# Side-chain changes in a minibinder against a bacterial RNA-binding protein

The target is an RNA-binding protein from the Terrabacteria group.

Target sequence: MCLATVYIEDDGQREEVMQDVAWIKPESSGLQLINFLGESRLLQARIKSVDLVDGLIVLERMTADLPQNDIQLEEESDGRNDSYI

Starting minibinder: SFLMRVIAIIKIILANLDPELFEKAKEQAKGLGPTAEKLAEIAEELFEKVQNGEDIDPEELAKEFEEKARKFLAEEANN

Co-folded model of the target and the binder:
């Protein structure tokens, strides 16, 4: 556990999304989370809070509906991180 | 690793340009000791550039923060 752990919150409930997140990049369609290994996910969310003590970031969804990859404007990355090594 | 997490979170806040979130992170940093507080001060100086209307790419701002923060930590390690 080296970097931030990111959670997403729905109705006051948290679900872990990704560990060791090194970068969260704002995109027109949401947030691209990138971990230390270069794996990435795109989520339609905004950053709700941070906790420096515990190394946490909590997101909240910007849309009422999941799935996470539905009709993303970014491209065909599919949430697959081909830069993963 | 604790300070690396602080850097990562502040870097992320800068890339997202969220002033409310940054203020909360600043208050948390005050409780974590002078090194964490200094990291937040470095970030605040950079954040003020954007608030003053400078045309700075938030991703580049966050990268600049990380560079300055790592340099600061390296200098502290030599004290």
């Amino acid at each position: 556990m080296c970097l931030a752990t990111v959670y997403i919150e729905d109705d006051g409930q948290r679900e872990e999304v990704m560990q060791d997140v090194a970068w969260i990049k704002p995109e027109s369609s949401g947030l691209q989370l990138i971990n230390f290994l270069g794996e990435s996910r795109l989520l339609q969310a905004r950053i709700k809070s941070v906790d420096l003590v515990d190394g946490l970031i909590v997101l909240e969804r910007m849309t009422a509906d999941l799935p996470q990859n539905d009709i993303q404007l970014e491209e065909e990355s599919d949430g697959r991180n081909d830069s993963y090594i | 690793s604790f300070l690396m997490r602080v850097i990562a979170i502040i870097k992320i806040i800068l890339a997202n340009l969220d002033p409310e979130l940054f203020e909360k992170a600043k208050e948390q940093a005050k409780g974590l000791g002078p090194t964490a507080e200094k990291l937040a001060e470095i970030a605040e100086e950079l954040f003020e550039k954007v608030q003053n209307g400078e045309d700075i790419d938030p991703e580049e701002l966050a990268k600049e923060f990380e560079e300055k923060a790592r340099k600061f930590l390296a200098e502290e390690a030599n004290n």

All structures and binding effects described here come from computation rather than measurement.

## Step 1. Lys11Glu/Ala29Tyr

Following Lys11Glu/Ala29Tyr, the binder is predicted to bind far less tightly than its parent, the starting design. In helix 1, Lys11 rests against target Trp23, which the shorter glutamate only grazes. In helix 2, tyrosine presses on target Leu52, which Ala29 scarcely reaches. Either the diminished contact or the added bulk could be responsible, and the pair is discarded.

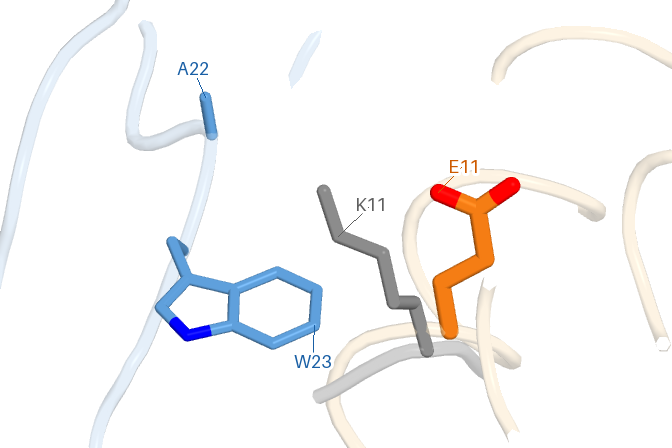
Lys11Glu beside target Ala22 and Trp23, with the old side chain in gray, the new in orange and target residues in blue. Dashes in these pictures mark polar contacts in a single prediction; only those that persist from model to model count as bonds in the text.

## Step 2. Ile12Val/Asn16Leu

Modelled binding after Ile12Val/Asn16Leu moves downward. Both positions lie in helix 1. Valine keeps the contacts of Ile12 with target Ile24 and Ile57 but loses Trp23. Leucine stays beside target Pro26, yet leaves Ile47 and cannot reproduce the hydrogen bond from Asn16 to the backbone of target Ile24. Each mutation gives something up, so their costs cannot be separated.

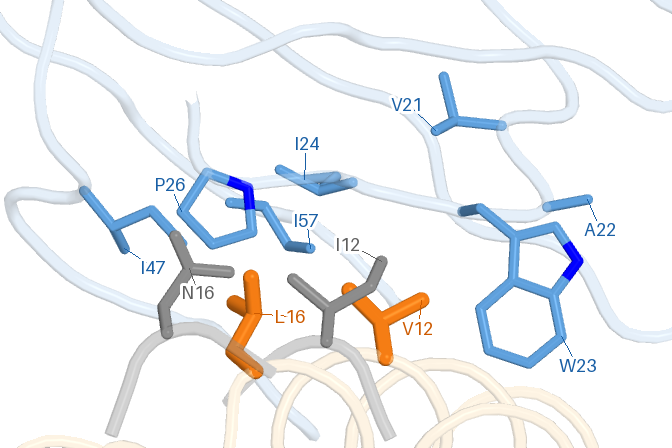
Ile12Val/Asn16Leu with target Trp23, Ile24, Pro26, Ile47 and Ile57.

## Step 3. Asn16Phe/Leu32Trp

As a variant of the parent, Asn16Phe/Leu32Trp is expected to be a much weaker binder. Phenylalanine reaches target Leu31 as well as Ile24, Pro26 and Ile47, but forfeits the backbone hydrogen bond. In helix 2, tryptophan meets target Val53 instead of Leu52, and binder Ile12 separately loses target Trp23. Together, the two large rings may disturb how the helices sit.

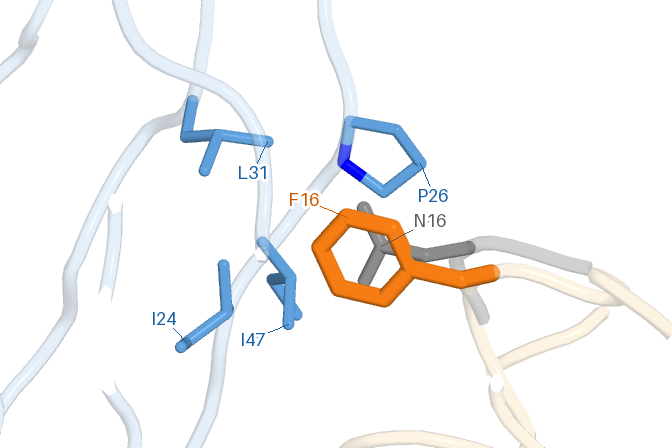
Asn16Phe with target Ile24, Pro26, Leu31 and Ile47.

## Step 4. Lys11Tyr/Glu59Tyr

Lys11Tyr/Glu59Tyr yields a looser binder in the prediction. Lys11 and Glu59, from helices 1 and 4, both lie against target Trp23, as do the tyrosines replacing them. Binder Ala62, however, loses that tryptophan. Two rigid rings may fit around it less well than the flexible originals.

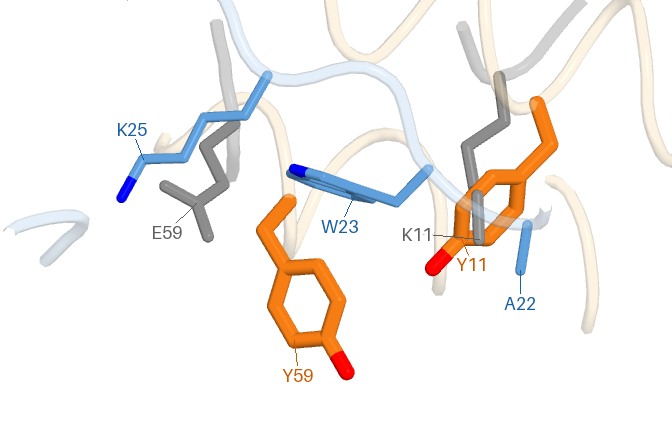
Lys11Tyr/Glu59Tyr with target Ala22, Trp23 and Lys25.

## Step 5. Ile12Tyr/Asn16Phe

The affinity of Ile12Tyr/Asn16Phe is estimated to be lower than the parent's. Tyrosine retains the isoleucine's contacts and adds hydrogen bonds to the backbone of target Val21 and Ala22. Phenylalanine again sacrifices the bond to target Ile24, while binder Ile13 parts from target Val50. The new bonds do not rescue the pair, although Tyr12 cannot be judged separately.

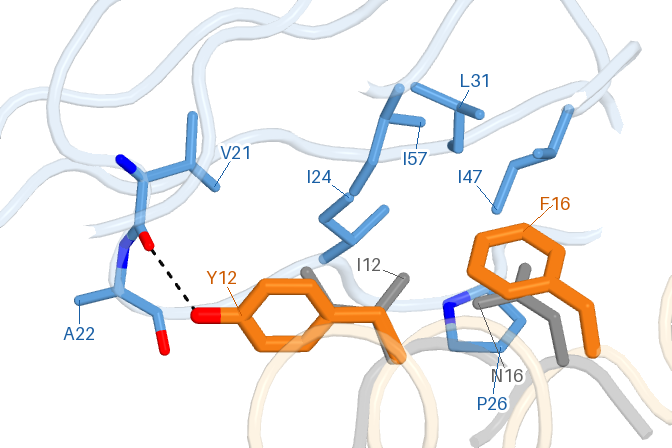
Ile12Tyr/Asn16Phe with target Val21, Ala22, Ile24, Pro26 and Ile57.

## Step 6. Lys11Glu

With Lys11Glu alone, the binder is predicted to bind about as tightly as the parent. Most of the contact with target Trp23 disappears and the charge reverses, so neither seems essential here. The large decline in step 1 therefore probably arises from Ala29Tyr, alone or in combination with the glutamate. The parent keeps Lys11.

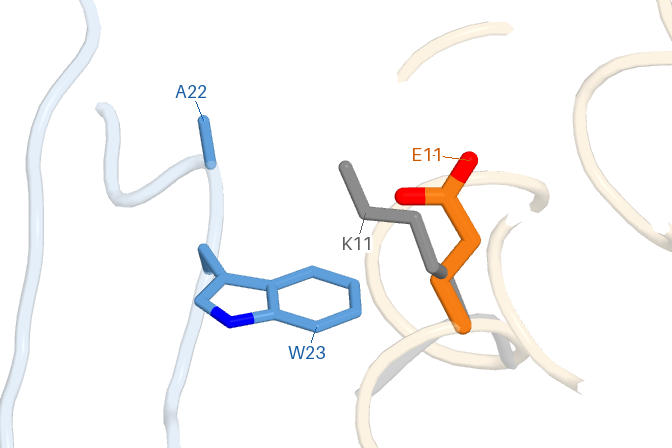
Lys11Glu with target Ala22 and Trp23.

## Step 7. Ala8Thr

Computed binding after Ala8Thr moves upward. Ala8, in helix 1, only brushes target Leu3, whereas threonine fits against both Leu3 and Ala22. Binder Lys63 also comes into contact with target Trp23. The small branched side chain plausibly fills spare room between the target's N-terminal loop and its strand, and this variant becomes the parent.

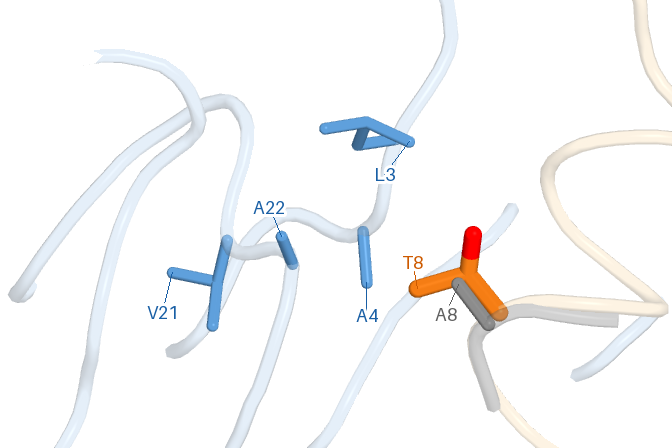
Ala8Thr with target Leu3, Ala4, Val21 and Ala22.

## Step 8. Met4Glu/Asn16Phe

Met4Glu/Asn16Phe is predicted to be a weaker binder than the new parent. Position 4, in helix 1, makes only a glancing contact with target Cys2 as either residue. Phe16 once more gains target Leu31 at the expense of the hydrogen bond, and binder Ile13 loses target Val50. This recurring pattern casts suspicion on phenylalanine, though glutamate may contribute.

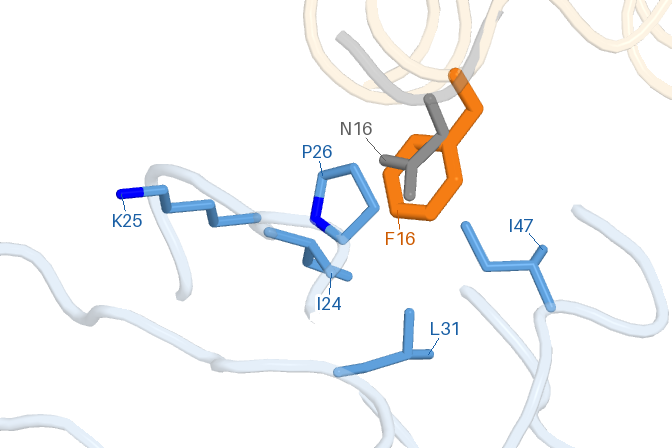
Asn16Phe with target Ile24, Pro26, Leu31 and Ile47.

## Step 9. Ile9Tyr/Glu59Trp

Applied to the parent, Ile9Tyr/Glu59Trp yields a far looser binder in the model. Ile9, in helix 1, sits among target Val50, Leu52, Gly55 and Ile57. Tyrosine keeps these neighbours, reaches Ala4 and Leu56, and hydrogen bonds to the backbone of Gly55 and Leu56. Trp59 still touches target Trp23 and Lys25, but lacks the salt bridge that Glu59 makes with Lys25 in this parent. Crowding at position 9, the missing charge pair, or both may outweigh the added contacts.

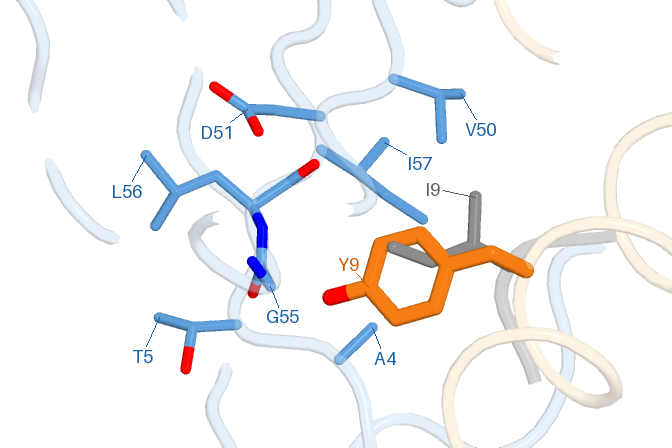
Ile9Tyr with target Ala4, Val50, Gly55, Leu56 and Ile57.

## Step 10. Met4Asp/Gln28Pro

The estimated affinity of Met4Asp/Gln28Pro is far below the parent's. Position 4 remains marginal. Gln28, in helix 2, lies against target Leu52 and hydrogen bonds to the backbone of Val50 and Leu52, whereas proline makes no lasting contact. Because proline also tends to distort helices, it is the likelier cause, although it is not tested alone.

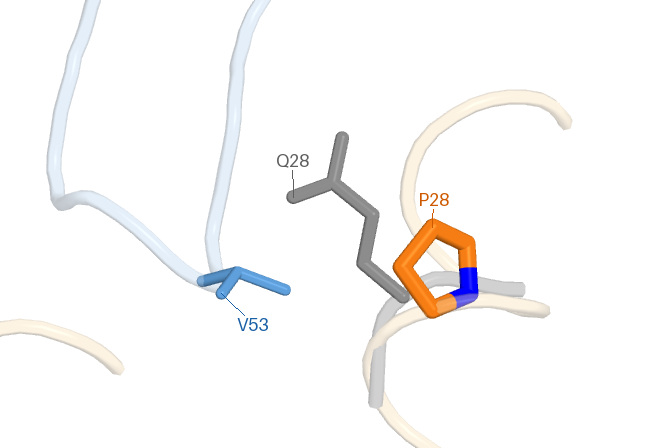
Gln28Pro near target Val53, with the old binder laid onto the new pose.

## Step 11. Lys11Gly

Following Lys11Gly, the binder is expected to bind less tightly. In this parent, Lys11 touches target Trp23 and hydrogen bonds to the backbone of Ala22. Glycine does neither, and binder Ala15 also loses Trp23. Since glutamate is tolerated in step 6 with little contact, the penalty may partly reflect glycine's poor support of a helix.

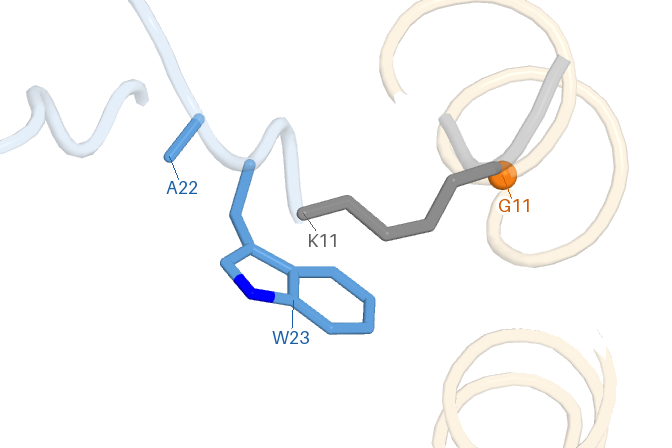
Lys11Gly with target Ala22 and Trp23.

## Step 12. Arg5Lys/Lys63Glu

Predicted binding after Arg5Lys/Lys63Glu moves upward, and both mutations enter the parent. Lys5, in helix 1, keeps the arginine's contacts with target Cys2, Leu3 and Gly55. Glu63, in helix 4, lies against target Trp23 just as lysine does. These unchanged contacts do not explain the gain, and neither mutation can be credited individually.

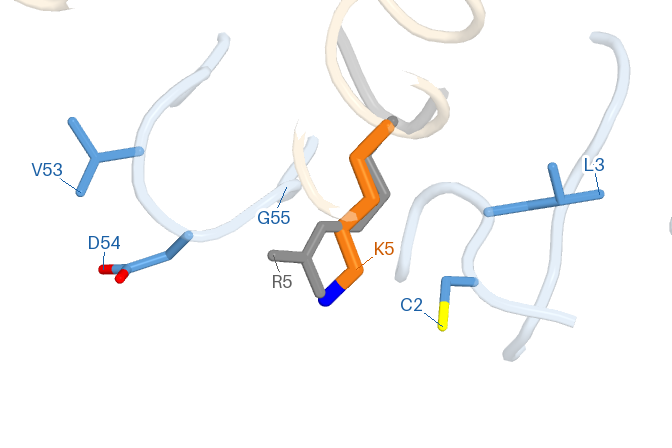
Arg5Lys with target Cys2, Leu3 and Gly55.

## Step 13. Asn16Phe

As a single mutation, Asn16Phe gives a weaker binder in the prediction. The ring reaches target Leu31, but the hydrogen bond to Ile24 is gone. Binder Lys5, Ile13 and Glu59 also lose contact with target Gly55, Val50 and Lys25, respectively. Together with the leucine variant of step 2, this suggests that an amide satisfying the target's strand backbone is worth more here than extra hydrophobic surface.

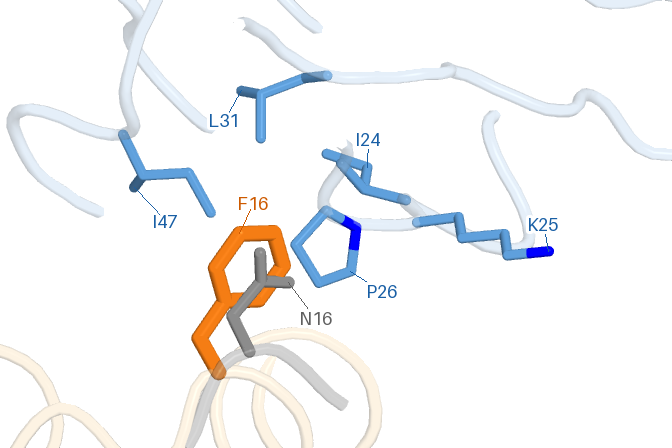
Asn16Phe with target Ile24, Lys25, Pro26, Leu31 and Ile47.

## Step 14. Glu63Ser

Glu63Ser yields a binder computed to be roughly equivalent to the parent. Serine hardly reaches target Trp23, so the glutamate's contact and negative charge both appear dispensable. The gain in step 12 may instead come from introducing Lys5 or removing Lys63. The parent retains Glu63.

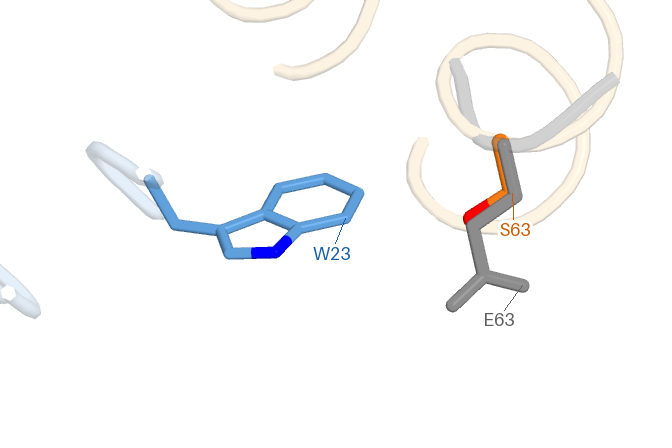
Glu63Ser beside target Trp23.

## Step 15. Ile9Leu

The affinity of Ile9Leu is estimated to be close to the parent's. Leucine occupies the same hydrophobic patch of target Val50, Leu52, Gly55 and Ile57. Nearby, binder Thr8 loses target Ala22 but gains a hydrogen bond to the backbone of Cys2. The patch seems to accept either branching pattern at this size, and Ile9 stays.

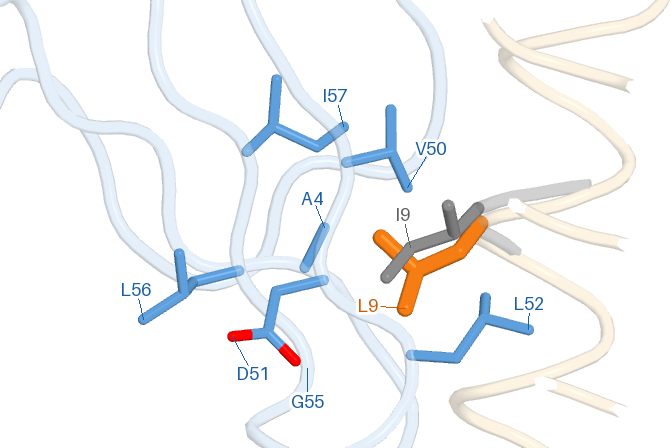
Ile9Leu with target Val50, Leu52, Gly55 and Ile57.

## Step 16. Phe2Met/Ala43Gly

Following Phe2Met/Ala43Gly, the binder is predicted to bind more tightly, and both mutations are kept. Phe2, in helix 1, skims target Leu52 and Val53, while methionine skims only Leu52. Position 43, in helix 3, has no persistent target contact in either form. Binder Lys5 loses target Leu3, and binder Thr8 loses target Ala22, so the contacts offer no explanation for the improvement.

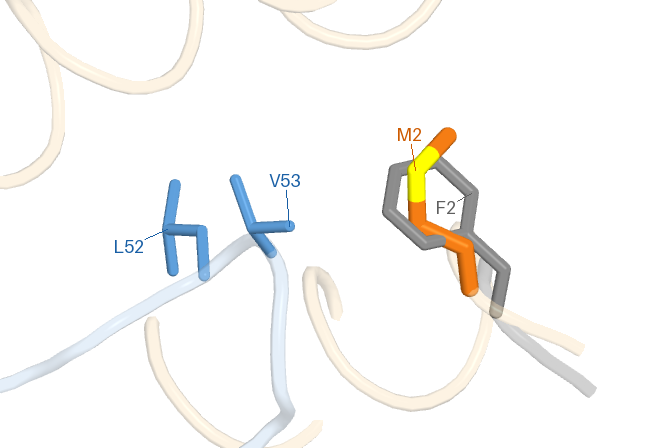
Phe2Met with target Leu52 and Val53.

## The resulting design and the target's preferences

The best design overall carries Phe2Met/Arg5Lys/Ala8Thr/Ala43Gly/Lys63Glu. Its interface is modelled with confidence, and its predicted binding is far better than that of the starting design.

Final minibinder: SMLMKVITIIKIILANLDPELFEKAKEQAKGLGPTAEKLAEIGEELFEKVQNGEDIDPEELAEEFEEKARKFLAEEANN

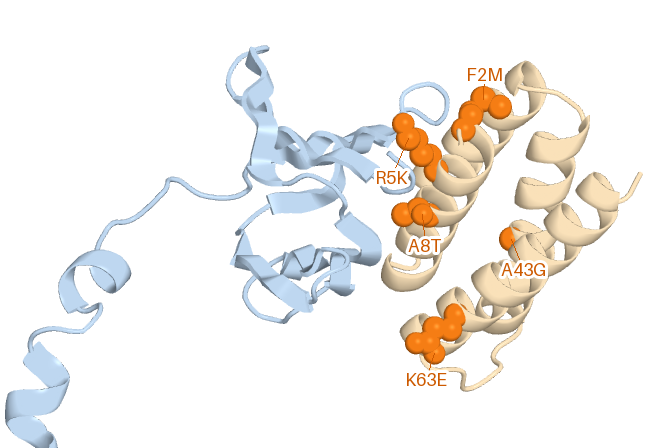
The final complex, with the target in pale blue, the binder in pale orange and side chains that differ from the start as orange spheres.

The predictions favor moderate-sized side chains along binder helix 1. Isoleucine or leucine suits position 9, facing target Val50, Leu52, Gly55 and Ile57, while Ile12 spans the target's Ala22 to Ile24 stretch and Ile57. Threonine is preferred to alanine at position 8, beside target Leu3. Binder Ile13, Leu21 and Leu32 extend the hydrophobic surface, although their individual contributions are untested.

The favored polar groups meet the target's backbone: Asn16 bonds to target Ile24, and Gln28 to target Val50 and Leu52. Asn16 has the clearest support, since every variant replacing it fares worse. Binder Glu59 pairs with target Lys25 and is worth retaining, though it is changed only alongside other mutations. Around target Trp23, binder position 11 tolerates lysine or glutamate, and position 63 glutamate or serine.

The predictions argue against hydrophobic replacements at binder position 16, glycine at 11, and probably proline at 28 and tyrosine at 29. Every variant introducing an aromatic ring is predicted to bind more weakly, even where it adds contacts, although most contain a second mutation. On this surface, the models favor modest additions that preserve the existing backbone hydrogen bonds.